The target is a bacterial SRPBCC family protein.

Target sequence: MSEYEFVTVWNIDAPVERVWDVIENADAWPEWWKGVLSVTELEKGGDNGVGSIRRTVWRSALPYKLEFDGEVLRVERLKLIEARAFGELDGHGLWQFEAVSDDRARVQYDWRVKTTKAWMNLLAPVARPFFRWNHDTIMSWGEEGLKERLAR

Starting antibody Fv, numbered sequentially along each chain: VH: QVQLVQSGAEVKKPGASVKVSCRASGYTYKHPADSWVRQAPGQGLEWMGWIRPNSGNTDYSQKLQGRVTMTTDTSTNTVYMELRTLQSDDTAVYYCARERRVKVDENGYVLDYVWGQGTTVTVSS VL: DVVMTQSPLSLPVTLGQPASISCRSSQSLPIEFLDGGLNWFQQGPGQSPRRLIYKVSERLSGVPDRFSGSGSGTDFTLKISRVEAEDVGVYYCMQNSFHPPTFGGGTKVEIK

Predicted starting complex, target first:
Amino acid sequence: MSEYEFVTVWNIDAPVERVWDVIENADAWPEWWKGVLSVTELEKGGDNGVGSIRRTVWRSALPYKLEFDGEVLRVERLKLIEARAFGELDGHGLWQFEAVSDDRARVQYDWRVKTTKAWMNLLAPVARPFFRWNHDTIMSWGEEGLKERLAR
Amino acid sequence: QVQLVQSGAEVKKPGASVKVSCRASGYTYKHPADSWVRQAPGQGLEWMGWIRPNSGNTDYSQKLQGRVTMTTDTSTNTVYMELRTLQSDDTAVYYCARERRVKVDENGYVLDYVWGQGTTVTVSS
Amino acid sequence: DVVMTQSPLSLPVTLGQPASISCRSSQSLPIEFLDGGLNWFQQGPGQSPRRLIYKVSERLSGVPDRFSGSGSGTDFTLKISRVEAEDVGVYYCMQNSFHPPTFGGGTKVEIK
């Protein structure tokens, strides 16, 4: 498997509570996150969402789709959400939230992932920069969509 | 409680293959990874790879890439590790270990492991 | 791969006395993720390994409080405050911050 590490930072002109509520509600991601085609709840988690499992289907900026499941491992309200992923991607993600001010929030997403599809792993020595670019593009779609949703 | 039971000891000649089974019972967690670790006589532990039984996803150590294959039979809740082209330095105890969730506080859990009893594989001419 | 170096290789200790095991990694280990970082395993005679410590210093459930982990960067330590007879065995550090996970060479703790 080819392994990638990404760190993305979003600076959002909204209260951290509002940013949290939008990101935490993964079922609604297809409504605002351009690359998210569908989210399906496979298992309901506890009161704070720990243990929930959701299948996500992603359209990349490149001509392919990825499907993987996310399981929430840890939730500290307004601070972090940690999840693992399995399926066509296998990895770990960490959302971190910081109130910069009453009306501004910083969101950091750390994503450590391995590709599981044979063609992606075969091409990785040459295609690695393109897969990195694709990830960054999908995350920029998320930032843009989040800002638009919070502006309404 | 998950319990892992491995197949019995094997004696092989150089160039042969071995297939070790690891059967889980008493189940819980839906998306575990099963890791395989070996321990040569008098040596430390060496990670070989993992398989996620529900998806079939695998990842192998670079040292063993091309010689190891991990498979699953979900109907019997069994994972298999096959090591091909055996050499004398493949003599070891082979362990399977399956992830389980352990609650650490109100905010979530950590992934720990349940270990099989180990399978001794001896490679000698 | 990240190389993990343990010392000492053998640690004879008197019952009730402290024991200390060192582990050094070939590169700094980030600990941002819940399971990433430095782990300590114990393997009793004839037994399968078990994990004692994760994330450098966090004890797993059922691990006695006489075991403690510490360290940062490249240097890590497992301490047993008062060694008991049941603590005999081989102790391994393991890093899982970088792929592949790698183990130290082990430290054999025995009663003298």

All structures and binding effects here are computed estimates that only experiments could confirm.

Q: In what direction, if any, would heavy-chain H31V and N57F with light-chain F33N move binding?

A: It is predicted to stay put. Heavy-chain V31 still rests against target F86, while F57 trades a hydrogen bond to the target G87 backbone for contact with D90. Light-chain F33 lies across target H92, G93, L94, D110 and R112, whereas N33 only grazes L94 and Q96. The contacts do not explain why this loss is tolerated. The starting design remains the current lead.

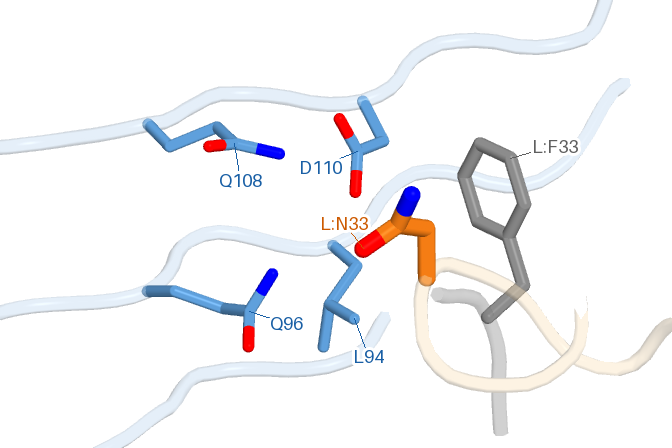
Light-chain F33N near target L94, Q96 and D110, with the old binder laid onto the new pose, the old side chain gray, the new one orange and target residues blue. Here and below, any dashes link polar atoms that lie close in one sampled model; a bond that most other predictions lack is treated as absent in the text.

Q: What would you expect from heavy-chain L111F?

A: Expect stronger binding. In CDR-H3, leucine meets target R84, and phenylalanine reaches L73 as well. The broader ring probably covers more nonpolar surface, including the stem of the arginine. A backbone hydrogen bond also appears between light-chain E32 and target R74. This variant becomes the current lead.

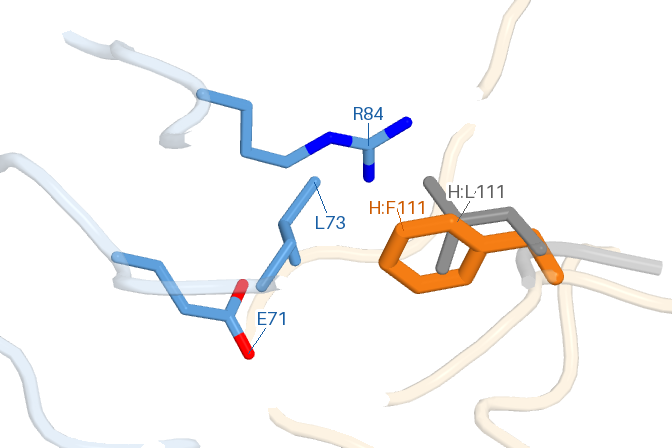
Heavy-chain L111F beside target E71, L73 and R84.

Q: With heavy-chain E99W and N107K, would the complex be more or less stable?

A: Far less stable, by prediction, so neither swap is kept. In the current lead, E99 forms a salt bridge with target R84, while N107 touches target E76 and bonds backbone to backbone with V75. The variant cannot be placed reliably, leaving its contacts unknown. A bulky tryptophan might disrupt the pairing with R84, but either swap could be responsible.

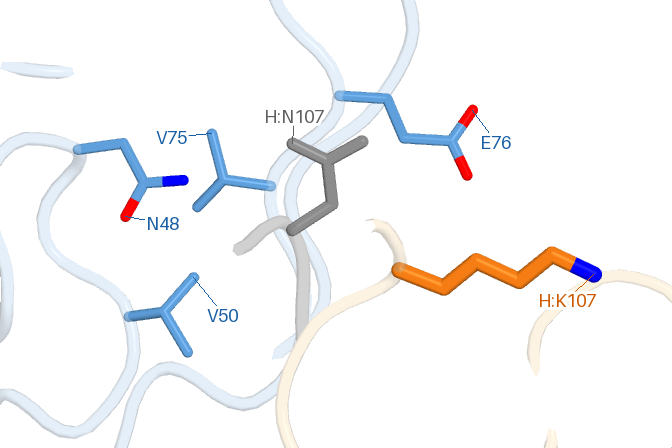
Heavy-chain N107K near target N48, V75 and E76, with the variant laid onto the earlier design's pose.

Q: By your best estimate, does light-chain G36L strengthen, weaken or preserve binding?

A: It preserves it, by this estimate. This CDR-L1 glycine has no lasting target contact, and leucine reaches target H92. Neighbouring light-chain D35 stops packing against that histidine, however, so one contact may simply replace another. The current lead stands.

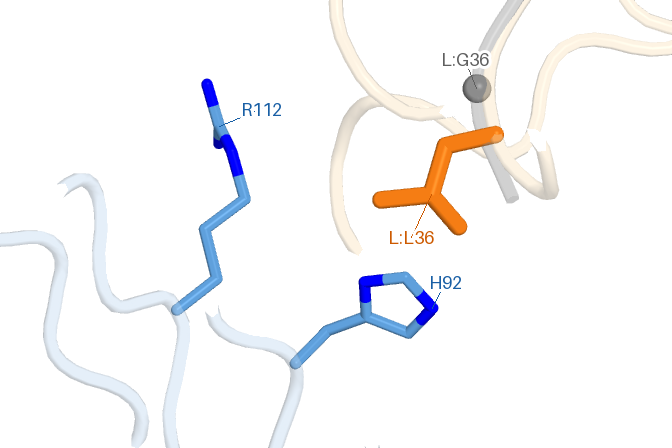
Light-chain G36L with target H92 and R112.

Q: Do heavy-chain G108S and light-chain L34V and S97L make the binder stickier?

A: Yes, stickier in the model. Heavy-chain S108 settles against target R74, which glycine only brushes. Light-chain V34 keeps its backbone hydrogen bond to target E82 and adds packing there, while L97 lies against target R112, which serine scarcely reaches. Elsewhere, heavy-chain H31 and N107 gain hydrogen bonds to target R84 and N48 respectively, though the light-chain E32 bond is lost. A closer fit plausibly explains the gain, but no single swap can be credited. All three enter the current lead.

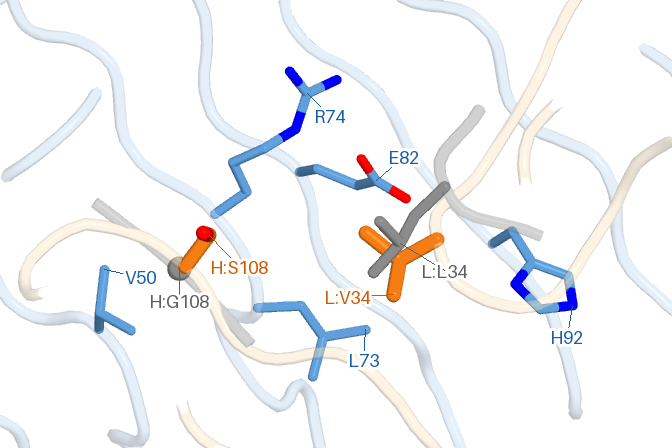
Light-chain L34V and heavy-chain G108S among target L73, R74, E82 and H92.

Q: Do heavy-chain N57Y and E99Q improve complementarity at the interface?

A: No, predicted binding is about unchanged. Y57 keeps contact with target T116 but gives up the hydrogen bond to G87. Q99 replaces the salt bridge to target R84 with a hydrogen bond, which suggests that a neutral polar partner can serve here. Neither swap is carried forward.

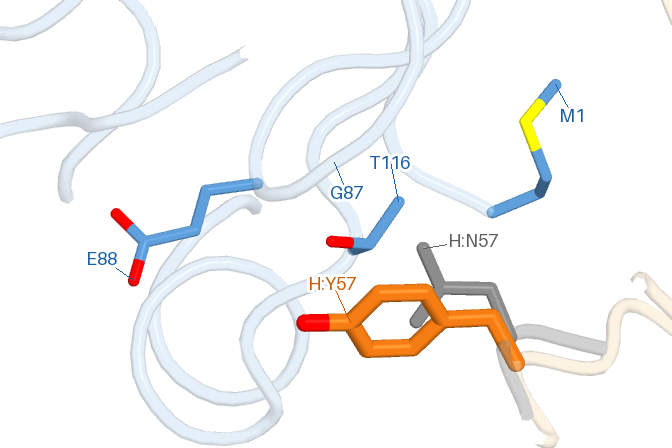
Heavy-chain N57Y near target G87 and T116.

Q: Which way, if any, would heavy-chain Y29R and R52F move binding?

A: Sharply downward, the model predicts. Y29 in CDR-H1 hydrogen-bonds to target E71 and R84, whereas R29 forms salt bridges with E43 and E71. In CDR-H2, F52 touches target M1 and D90 but loses arginine's salt bridge to D90 and its contact with F86. Heavy-chain H31 also lets go of target R84 and F86. The new charge pairs apparently cannot offset this disruption, and the current lead stays.

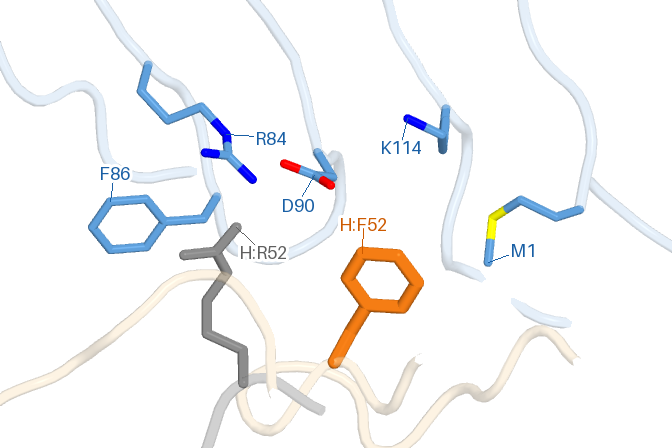
Heavy-chain R52F with target M1, R84, F86 and D90.

Q: What should you expect if heavy-chain F111Y is applied?

A: Expect roughly unchanged binding. The ring still covers target L73 and R84, and its new hydroxyl can hydrogen-bond to E71. Meanwhile, heavy-chain Y29 and H31 lose their hydrogen bonds to target R84, perhaps cancelling the benefit. Phenylalanine stays.

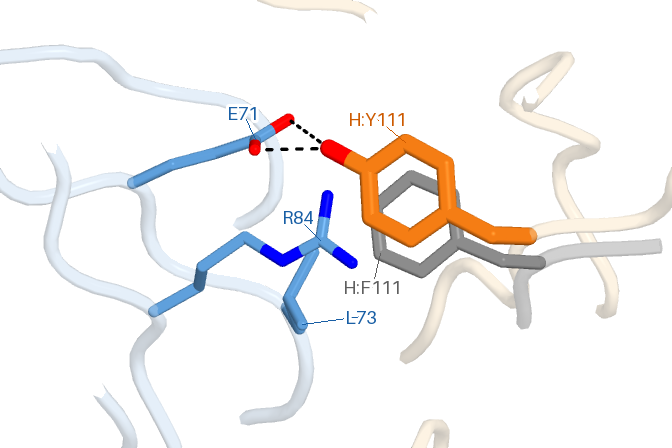
Heavy-chain F111Y beside target E71, L73 and R84.

Q: Would light-chain F33T leave the complex more or less stable?

A: About equally stable, as computed. Phenylalanine spreads over target E82, H92, L94 and R112, while threonine just skims E82 and R112. Light-chain L97 and F98 lose touch with target R112, and V34 gains L73. As with F33N, removing the ring costs surprisingly little, so a well-connected residue need not be essential. The swap is not adopted.

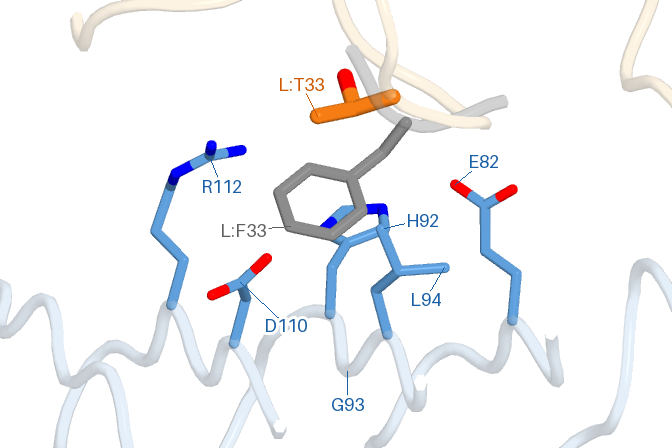
Light-chain F33T near target E82, H92, L94 and R112.

Q: What is your estimate for heavy-chain R52A: does it strengthen, weaken or preserve binding?

A: It weakens it greatly, by this estimate. Alanine holds no consistent target contact, forfeiting both the salt bridge to D90 and the packing against F86. Heavy-chain Y29 and H31 also lose their hydrogen bonds to target R84. This lone swap shows how much the model depends on R52, whose reach and charge seem to outweigh any repulsion from nearby target R84. The current lead keeps its arginine.

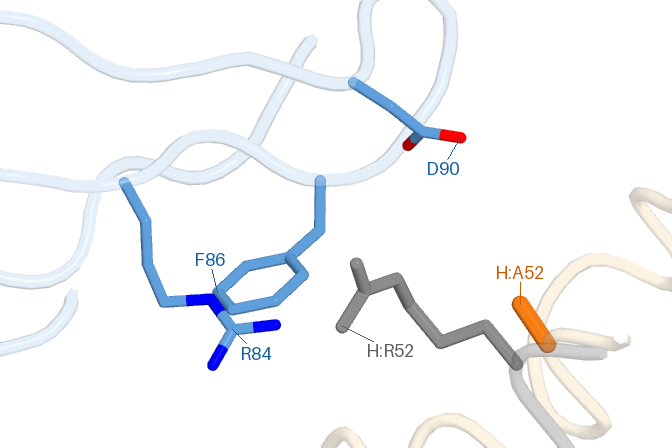
Heavy-chain R52A with target R84, F86 and D90.

Q: Is the binder stickier with light-chain D35N and G36L?

A: Yes, it is predicted to be stickier. N35 gives up aspartate's salt bridge to target R84 and hydrogen bond to H92, and only lightly meets L73 and E82. L36 now sits against target H92, and light-chain E32 and V34 pick up contacts with target R74.

G36L alone was neutral in an earlier lead, which points to D35N or to the combination. Removing a negative charge near target E82 may help the loop settle, though that is an inference. Both swaps join the current lead.

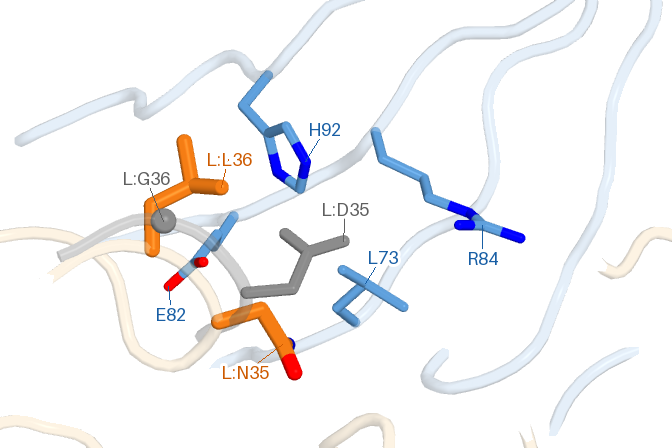
Light-chain D35N and G36L among target L73, E82, R84 and H92.

Q: Does complementarity improve with heavy-chain R101H and S108N?

A: No, modelled binding worsens. H101 hydrogen-bonds to target E71 where arginine forms a salt bridge, and N108 touches target R74 as serine does. Contacts with target M1, E3 and G51 disappear elsewhere. The lost charge pair is a plausible cause, but the larger residue at 108 could also contribute. Both swaps are dropped.

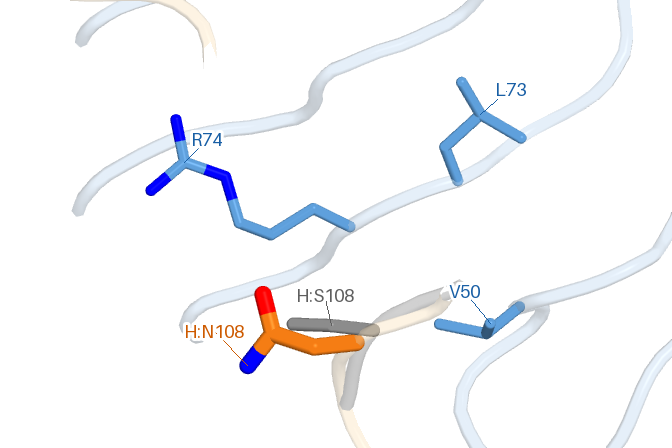
Heavy-chain S108N near target V50, L73 and R74.

Q: In what direction, if any, does heavy-chain D59T shift binding?

A: In neither, according to the prediction. This CDR-H2 residue exchanges contact with target M1 for contact with K114, and heavy-chain H31 gains target I53. A negative charge seems unnecessary at 59. The current lead is unchanged.

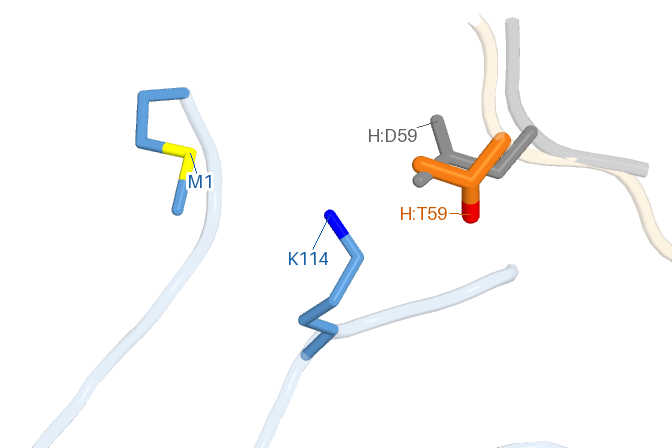
Heavy-chain D59T with target M1 and K114.

Q: What would you expect from heavy-chain S108H together with F111Q?

A: Expect weaker binding. H108 still contacts target R74, but Q111 leaves L73 and hardly reaches R84. Heavy-chain Y29 and H31 lose their hydrogen bonds to target R84 too. Losing the aromatic cover is a likely cause, consistent with the gain from L111F, although S108H may share the blame. The variant is set aside.

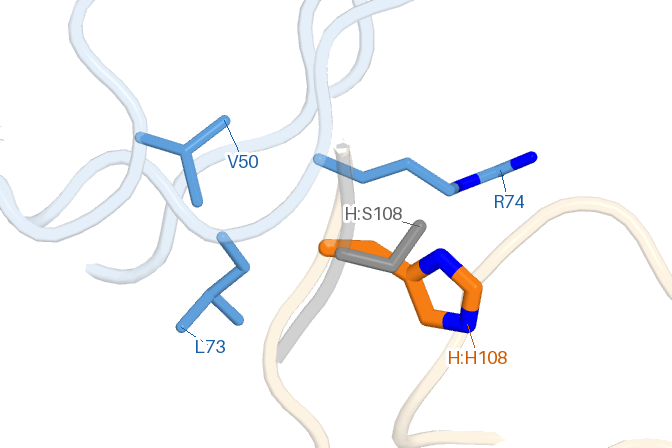
Heavy-chain S108H near target V50, L73 and R74.

Q: If heavy-chain D59G and F111Y and light-chain L36F went in, would the complex be more or less stable?

A: Less stable, in the model. Heavy-chain G59 loses target M1, while Y111 again adds a hydrogen bond to target E71. Light-chain F36 still meets target H92, but light-chain F33, V34 and F98 lose packing against target R112, E82 and E5 respectively. Since F111Y alone was neutral earlier, suspicion falls on the flexible glycine or the bulkier ring at 36. None of these swaps is kept.

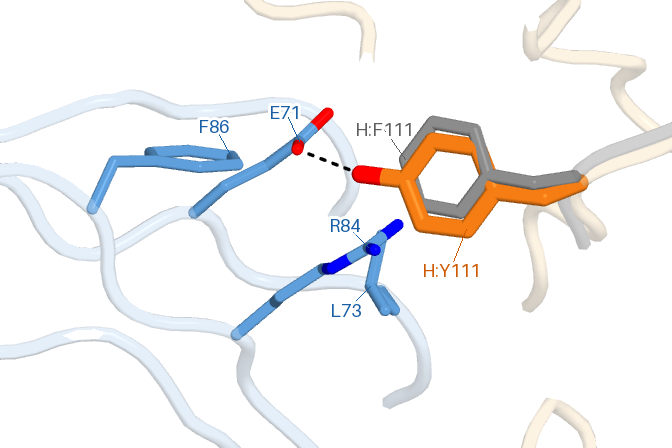
Heavy-chain F111Y with target E71, L73, R84 and F86.

Q: Would you estimate that heavy-chain S108D and light-chain K55Q strengthen, weaken or preserve binding?

A: They weaken it, by this estimate. Heavy-chain D108 touches target R74 without forming a salt bridge. In CDR-L2, Q55 removes a positive charge near that arginine and makes only faint contact. Both swaps look electrostatically sensible, and the contacts do not clearly explain the decline, though light-chain E32 now lies near the like-charged target D110. The current lead stands.

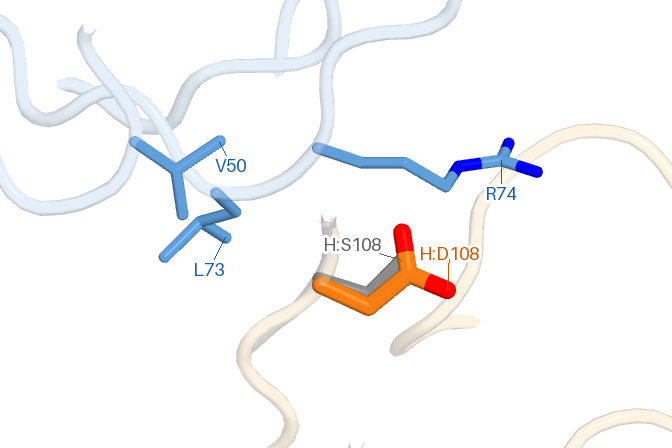
Heavy-chain S108D near target V50, L73 and R74.

The best design overall carries heavy-chain G108S and L111F with light-chain L34V, D35N, G36L and S97L. It is predicted to bind far better than the starting design, with a confidently modelled interface.

Final sequence: VH: QVQLVQSGAEVKKPGASVKVSCRASGYTYKHPADSWVRQAPGQGLEWMGWIRPNSGNTDYSQKLQGRVTMTTDTSTNTVYMELRTLQSDDTAVYYCARERRVKVDENSYVFDYVWGQGTTVTVSS VL: DVVMTQSPLSLPVTLGQPASISCRSSQSLPIEFVNLGLNWFQQGPGQSPRRLIYKVSERLSGVPDRFSGSGSGTDFTLKISRVEAEDVGVYYCMQNLFHPPTFGGGTKVEIK

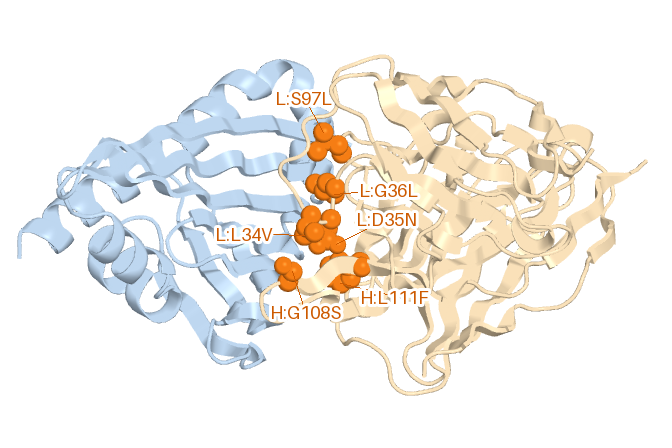
The whole final complex, with the target pale blue, the binder pale orange and side chains that differ from the start as orange spheres.

The predictions favor a binder that grips the target strands around L73, R84, F86 and D90. The clearest preferences are arginine at heavy-chain 52, pairing with target D90, and an aromatic ring at heavy-chain 111, covering target L73 and R84. Around these, the best design engages target E71 and R84 through heavy-chain Y29, E99 and R101, while heavy-chain N107 and Y109 bond to the target backbone at V75 and L73.

On the light chain, the predictions favor V34 against target E82, neutral N35 paired with L36 beside target H92, and L97 against target R112, although these gains come in groups. Light-chain 33 and heavy-chain 57 tolerate varied side chains, and heavy-chain 59 accepts threonine.

Above all, the predictions argue against replacing heavy-chain R52. With less certainty, because the swaps come in combinations, they also discourage tryptophan at heavy-chain 99, lysine at 107, histidine at 101, glutamine at 111 and side chains larger than serine at 108.